An antibody Fv against DNA-directed RNA polymerase subunit Rpo5

The starting design is an antibody Fv whose heavy and light chains both meet the target, Rpo5.

Starting design: VH: QVQLVQSGGGLVKPGGSLRLSCAASGFTLSYGRMSWIRQAPGKGLEWVSDIETSSDAAEYADFVKGRLTISRDNVKNSMYLHMNSLRVEDTAVYYCARDDGIFDVWGQGTLVTVSA VL: EIVMTQSPGTLSLSPGETATLSCRASQMVFDGSLAWYQQRRGQAPRLLIYGASNRATDTPDRFRGSGSGTDFILTISRLEPEDFAVYYCQYGFVVPSTFGQGTKLEIK

Target: MTKKFNVLEHELVPDHILLTEEETQEVLKKYGITRGQLPKIKASDVVVKQIGAKPGDVIKIIRKSLTAGRAVAYRLVIE

Structure prediction before any mutation:
């Protein structure tokens, strides 16, 4: 049996956190923006599939950077 | 060492085409976002385009109006800006940068000159 | 689109002085995507401050970012000759990513 590669455990892949609708609305309201203003990621993305995110969902991404320490970003999942 | 090394660019006439290249070393382009930023002579920084390298989701500034196309080749660990229908006002130094909402790694810049 | 407005456009000071550079956003912004960049003549920009107040690797501690909401400040204490450059603020939480027009810090 071939062991399935879990992209979420790869050290070079940042943490991807699927937000609930309530969490999404809190972010959007706090910063006065709409979903459409967020940078996009496609539903076909391997990580998006593995965390179960669907078009319309918002993902929080946390990346460690040697230059900037820790970076937080958000993405809107699209088709 | 984390770095972005750019190539391409040069002098073209209005209506011409160029391809800019941006090669990453010390990190993998996959699972990230990369941007192109330009700076006309004597002017400030202006965001041009970005791409989510894992899924090919791309966005463009309005002023490029379908004339520029961003792409990436994750095998070559490189990003490209395909420039068509160039205008004199596209004359600028073009930078590639790693994008996590902030630009923490920058290429050295590539000059594009559009002149009749 | 979120507009970043920097002031002053040019700031003329002497080495050893303290520079205060302002960046104002057109609406409340996510601090985590507010950054400051330094561009020396003939060079690419480099990240100085991320998350409004965190120094990037290799940023001297005389550089200090502060502010929140819509108003952000870059303070440069004990100016060194190499600090005379152009400084940009930038917000990247949303698309398009936007830069301020820059503040040129020049030697008096």
């Amino acid at each position: 049996m071939t062991k399935k590669f879990n992209v979420l455990e790869h050290e070079l892949v940042p943490d991807h956190i699927l937000l609930t609708e309530e969490e999404t609305q809190e972010v959007l309201k706090k910063y006065g923006i709409t979903r459409g203003q967020l940078p996009k990621i496609k539903a076909s993305d391997v990580v998006v599939k593995q965390i179960g995110a669907k078009p319309g969902d918002v993902i929080k991404i946390i990346r460690k950077s040697l230059t900037a320490g820790r970076a937080v970003a958000y993405r809107l999942v699209i088709e | 060492q984390v770095q972005l090394v750019q190539s391409g660019g040069g002098l073209v006439k209005p209506g011409g085409s160029l391809r800019l290249s941006c090669a990453a070393s010390g990190f993998t382009l996959s699972y990230g976002r990369m941007s192109w930023i330009r700076q006309a002579p004597g002017k400030g920084l202006e965001w041009v385009s970005d791409i989510e390298t894992s899924s090919d989701a791309a966005e463009y500034a309005d002023f490029v109006k379908g004339r520029l196309t961003i792409s990436r080749d994750n095998v070559k660990n490189s990003m490209y800006l395909h420039m068509n229908s160039l205008r004199v006002e596209d004359t600028a130094v073009y930078y590639c940068a790693r994008d996590d909402g902030i630009f923490d790694v920058w290429g050295q810049g590539t000059l594009v000159t559009v002149s009749a | 689109e979120i507009v970043m407005t920097q002031s002053p456009g040019t700031l003329s000071l002497s080495p050893g002085e303290t520079a205060t550079l302002s960046c104002r956003a057109s609406q409340m912004v996510f601090d985590g995507s507010l950054a400051w960049y330094q561009q020396r003549r003939g060079q690419a920009p480099r990240l100085l401050i991320y998350g409004a107040s965190n120094r990037a690797t290799d940023t001297p501690d005389r550089f200090r970012g502060s502010g929140s909401g819509t108003d952000f400040i870059l303070t440069i204490s004990r100016l060194e000759p190499e600090d005379f450059a152009v400084y940009y603020c930038q917000y990247g939480f949303v698309v398009p990513s936007t830069f301020g027009q820059g503040t040129k810090l020049e030697i008096k």

All structures here are modelled, so every effect on binding is a prediction rather than a measurement. Numbering runs sequentially along each chain; binder residues are marked heavy or light, and unmarked ones belong to the target.

The heavy chain makes the salt bridges: heavy E52 with R75, heavy E59 with K40 and heavy D100 with R63. Light F30, F93 and V94 cover a largely hydrophobic patch that includes the target's Y31, I33 and Y74. Each trial is compared with the parent, the best design so far.

What does light T57→A do? The modelled interface is about unchanged, and the parent stays. Threonine rests against T67 and hydrogen-bonds to the backbone of L66 and T67. Alanine keeps only the backbone-to-backbone bond with T67, which suggests that the side chain adds little.

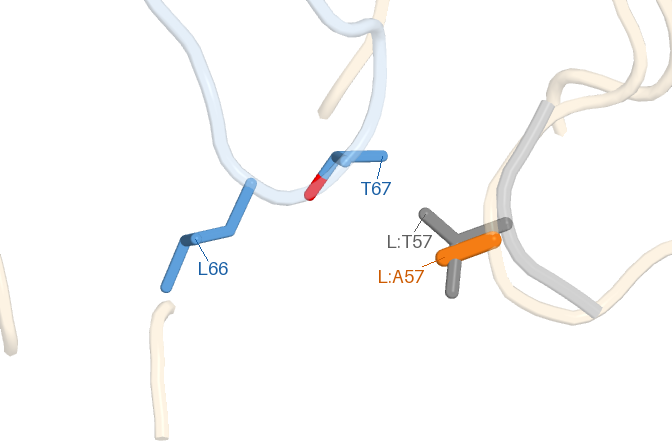
Light T57→A beside target L66 and T67, with the old side chain gray, the new one orange and the target blue. Here and below, any dashes link polar atoms that lie close in one sampled model; the text counts only contacts that most of the models share.

How does heavy S54→W fare with heavy A57→R? The pair comes out far behind in the prediction. In the parent, the serine hydrogen-bonds to D45 and the alanine lies against K40; the variant cannot be placed reliably. Tryptophan's bulk or arginine's charge beside a lysine could be responsible.

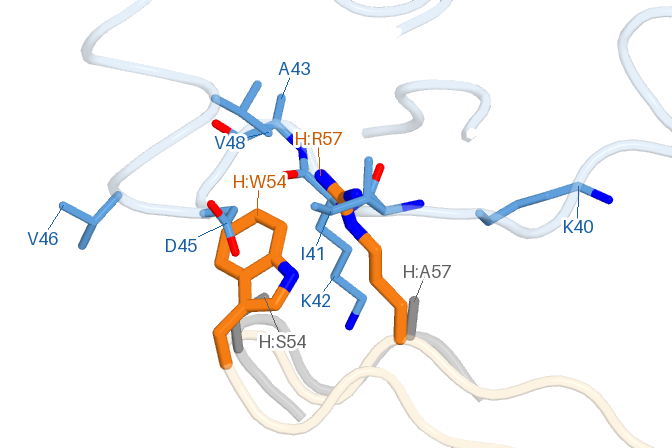
Heavy S54→W and A57→R, laid onto the parent's pose near target K40, K42 and D45.

What follows from heavy R98→K and light F93→K? The modelled interface deteriorates. Heavy 98 is peripheral with either side chain. Light F93 nestles among Y31, I33, L38 and Y74, whereas lysine retains only Y31 and adds a hydrogen bond to the V72 backbone. Lost hydrophobic contact is a plausible cost, though the substitutions are not separated.

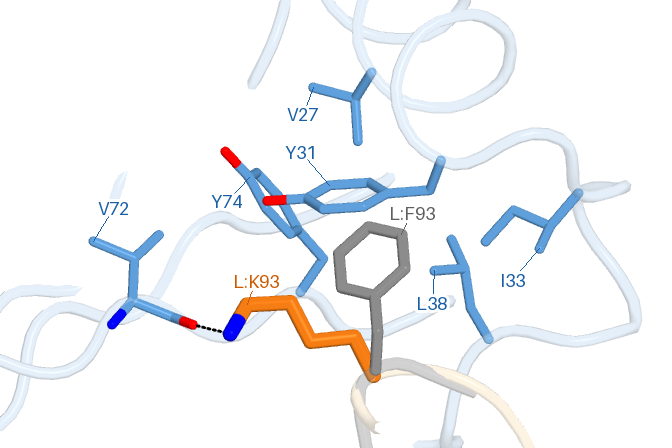
Light F93→K among target Y31, I33, L38, V72 and Y74.

What about heavy S54→R with light F93→T? This variant also comes out behind in the prediction. Arginine replaces the serine's hydrogen bond to D45 with a salt bridge and reaches H16 and V47. Threonine, however, gives up I33, L38 and Y74, and heavy E52 ends up near the like-charged D45. The new contacts apparently do not compensate.

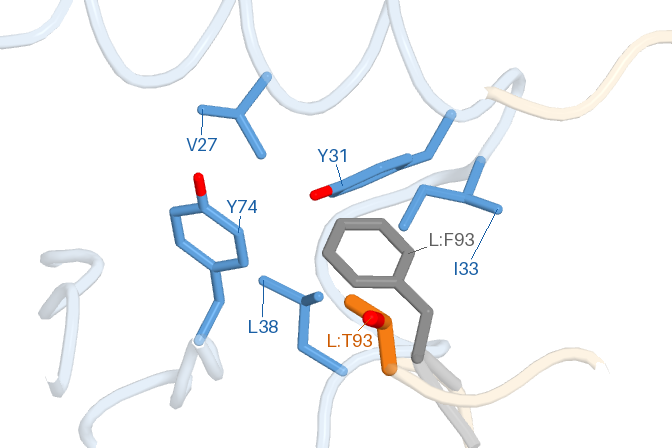
Light F93→T facing target Y31, I33, L38 and Y74.

How do light M28→Y and light F93→K perform together? The modelled interface deteriorates. Tyrosine only grazes the target's Y31, much as methionine does. Lysine again trades contact with I33, L38 and Y74 for a bond to the V72 backbone. The repetition with a different partner points toward light 93, without isolating it.

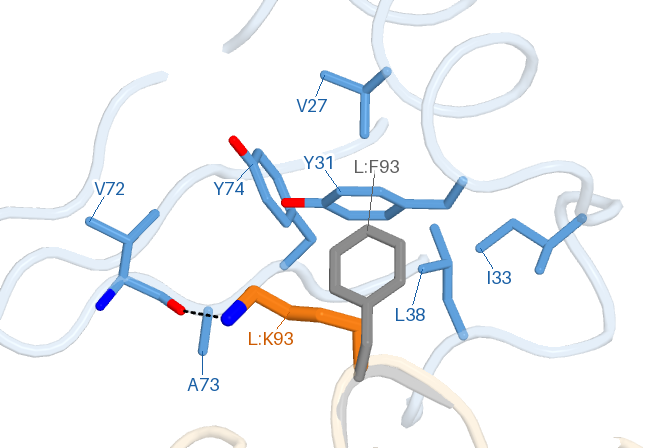
Light F93→K near target Y31, I33, V72 and Y74.

What happens with light V94→Y? The modelled interface deteriorates sharply. Tyrosine touches I33 and Q37 just as valine does, while light Q27 loses its hydrogen bond to the target's Y31 backbone. The ring may be too large here, but the contacts do not explain so big a drop.

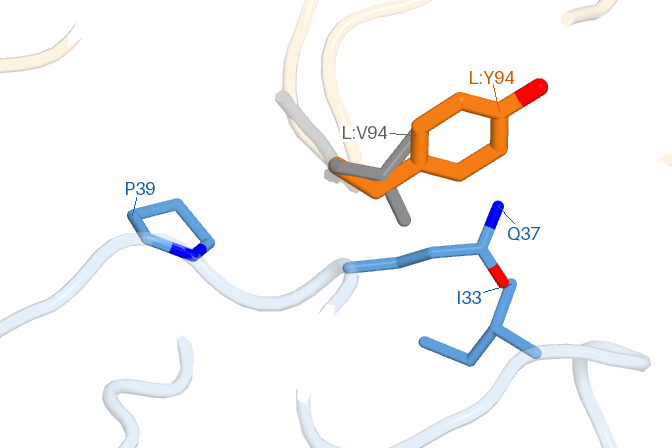
Light V94→Y beside target I33, Q37 and P39.

Where do heavy S55→T and heavy E59→K leave the design? Far behind in the prediction, with no dependable binding pose. The parent's serine lies against K42 and hydrogen-bonds to its backbone, and the glutamate pairs with K40. Charge reversal beside K40 is the likelier culprit, although threonine's extra methyl may contribute.

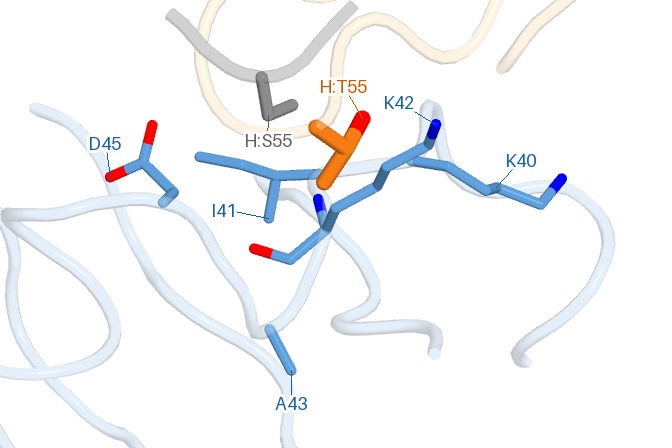
Heavy S55→T, laid onto the parent's pose near target K40, K42 and D45.

What is the effect of heavy S54→V? The modelled interface deteriorates. Valine touches D45 but has no hydroxyl to hydrogen-bond with it, and light F93 loses contact with L38. This single substitution suggests that a small polar side chain suits the spot beside the carboxylate.

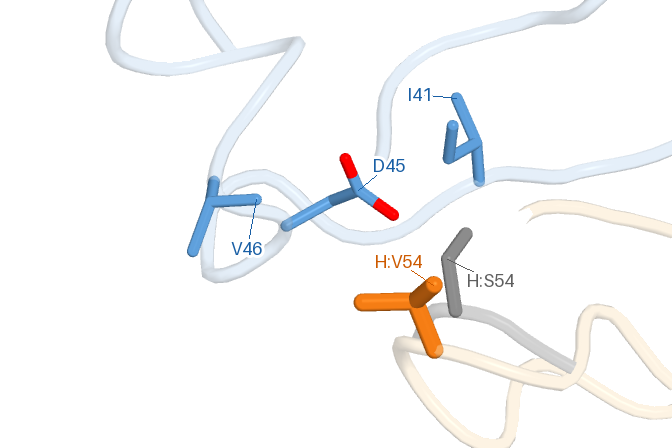
Heavy S54→V next to target I41, D45 and V46.

And heavy E52→R with heavy S54→K? They come out far behind in the prediction, and the model finds no convincing pose. The parent's glutamate lies against I41 and pairs with R75, so arginine there would probably be repelled. The serine that bonds to D45 goes too, leaving the cause uncertain.

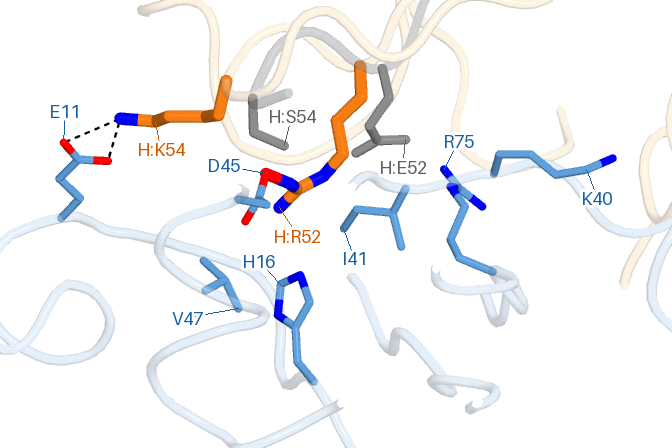
Heavy E52→R and S54→K near target I41, D45 and R75.

What comes of heavy R33→K and heavy D99→E? The modelled interface deteriorates. Arginine, despite the like-charged R75 nearby, lies against P39 and hydrogen-bonds to the K40 backbone; lysine merely brushes P39 and R75. Heavy 99 goes from marginal contact with R75 to nothing persistent. Arginine's reach and hydrogen bonding may matter more than its charge.

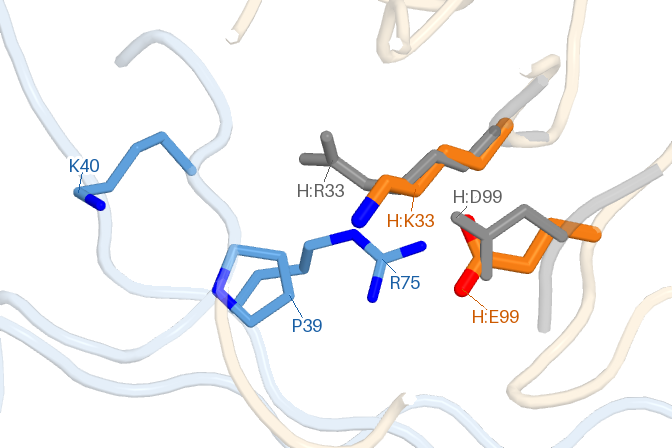
Heavy R33→K and D99→E near target P39, K40 and R75.

What does light V29→A change? The modelled interface improves, and this variant becomes the parent. Neither side chain makes much contact with the target's Y31, but neighbouring light M28 now settles against it. The benefit may be indirect, with the smaller residue letting the loop sit closer.

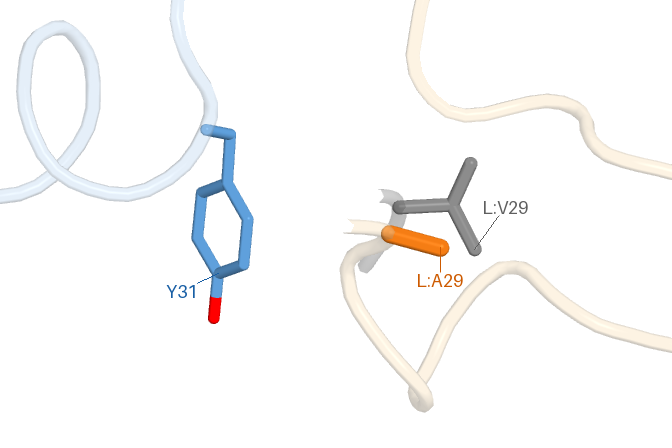
Light V29→A near target Y31.

How does the design take light Q27→E and light M28→W? It comes out far behind in the prediction. Glutamine hydrogen-bonds to the target backbone at Y31 and G32, while glutamate, which lacks the amide donor, makes no lasting contact. Tryptophan keeps methionine's contact with Y31, but light F30 loses V72 and Y74. Either substitution could have unsettled the loop.

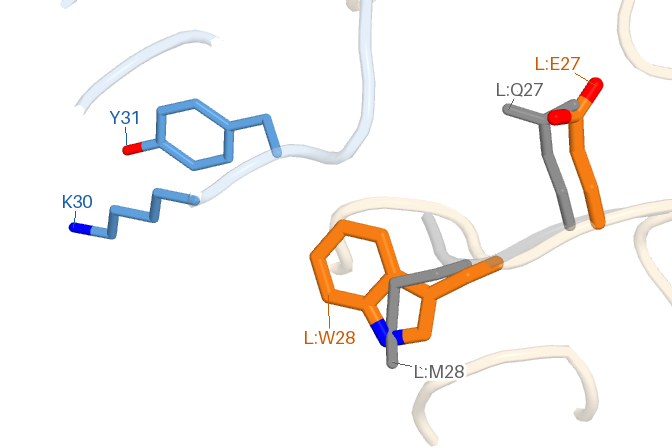
Light Q27→E and M28→W near target K30 and Y31, with the parent laid onto the new pose.

What do heavy D100→Y and light F93→M bring? The modelled interface improves, and both are carried forward. Tyrosine gives up the salt bridge to R63 but still lies against R63 and A71, and adds S65. Methionine loses V27 and L38 yet holds Y31, I33 and Y74, so a flexible hydrophobic side chain seems able to serve here. Neither substitution can be credited alone.

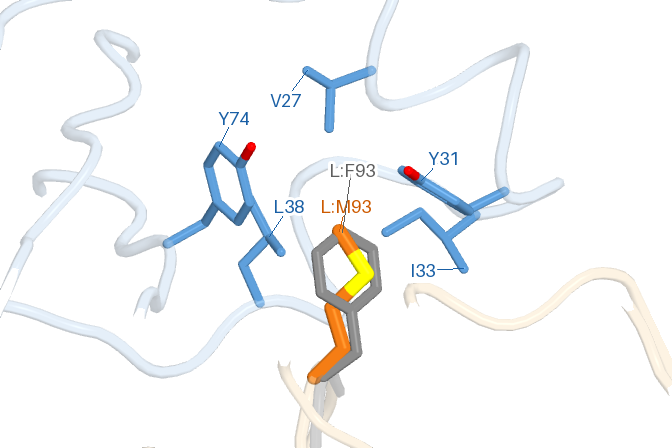
Light F93→M among target V27, Y31, I33, L38 and Y74.

How does heavy A57→V do alongside light Y50→N? The pair comes out ahead in the prediction and becomes the parent. Valine extends alanine's contact with K40 to K42 and I78. Asparagine keeps tyrosine's contact and backbone bond with A68, loses G69, and adds a hydrogen bond to the R70 backbone. The gain could come from packing, hydrogen bonding or both.

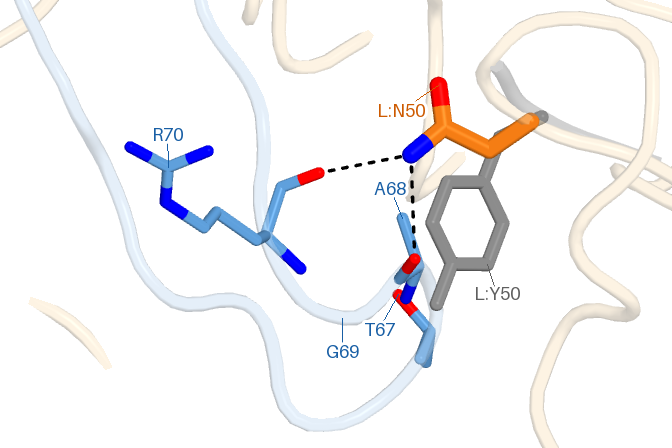
Light Y50→N beside target A68, G69 and R70.

What results from light T57→E and light M93→E? The modelled interface deteriorates greatly, and no trustworthy pose emerges. The parent's threonine bonds to the backbone of L66 and T67, and its methionine meets Y31, I33 and Y74. A carboxylate in that hydrophobic patch is probably costly, though tolerance of alanine at light 57 does not establish tolerance of glutamate.

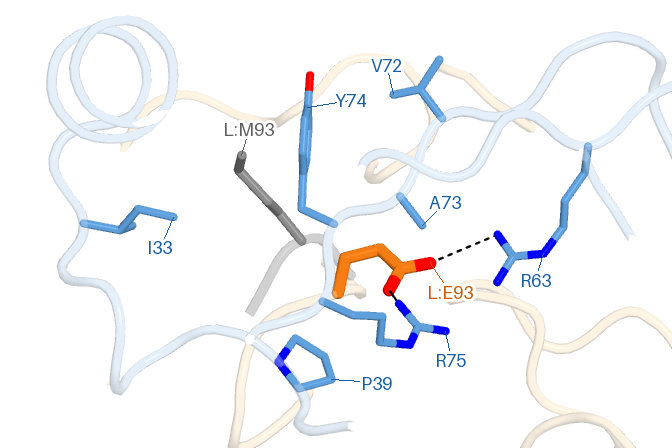
Light M93→E near target I33, V72 and Y74.

What is the effect of heavy G32→I with light G32→A? The variant comes out far behind in the prediction. Heavy 32 only skims R63 before and after, and light 32 loses a faint contact with V72. These contacts do not explain the drop; the loops may need glycine's small size or backbone freedom.

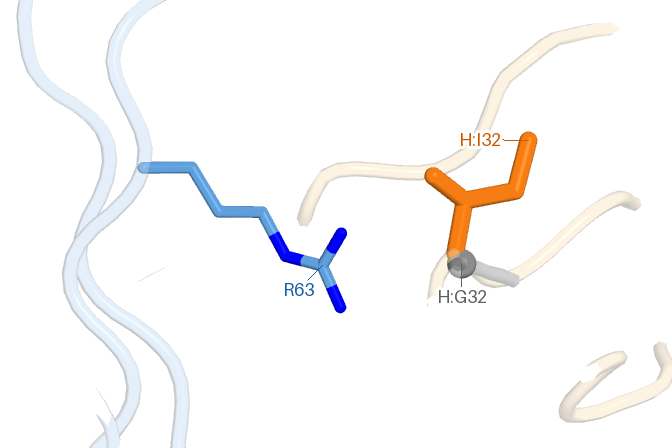
Heavy G32→I near target R63.

The best design carries heavy A57→V and D100→Y with light V29→A, Y50→N and F93→M, and comes out far ahead of the start in the prediction, with a confidently modelled interface.

Final design: VH: QVQLVQSGGGLVKPGGSLRLSCAASGFTLSYGRMSWIRQAPGKGLEWVSDIETSSDVAEYADFVKGRLTISRDNVKNSMYLHMNSLRVEDTAVYYCARDYGIFDVWGQGTLVTVSA VL: EIVMTQSPGTLSLSPGETATLSCRASQMAFDGSLAWYQQRRGQAPRLLINGASNRATDTPDRFRGSGSGTDFILTISRLEPEDFAVYYCQYGMVVPSTFGQGTKLEIK

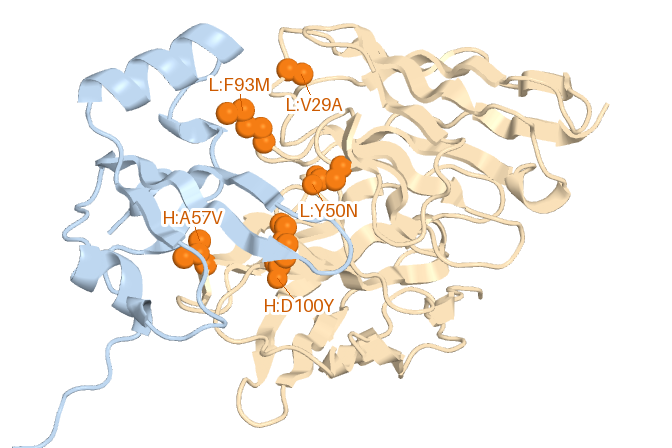
The final complex, with the target pale blue, the binder pale orange and the side chains that differ from the start as orange spheres.

For the target's Y31, I33 and Y74 patch, the predictions favor hydrophobic cover: methionine or phenylalanine at light 93, phenylalanine at light 30 and a compact valine at light 94. Nearby, they favor alanine at light 29 and keeping glutamine at light 27 to bond with the target backbone.

Around the target's K40, D45 and R75, the favored design retains glutamates at heavy 52 and 59, a small hydroxyl at heavy 54 and arginine at heavy 33. Valine at heavy 57, tyrosine at heavy 100 and asparagine at light 50 fit in too, though each arrives with a partner.

The predictions argue against tyrosine at light 94 and valine at heavy 54. With less certainty, because the evidence comes from paired substitutions, they also disfavor charged or small polar residues at light 93, reversing the heavy-chain glutamates' charge, and replacing the glycines at heavy and light 32.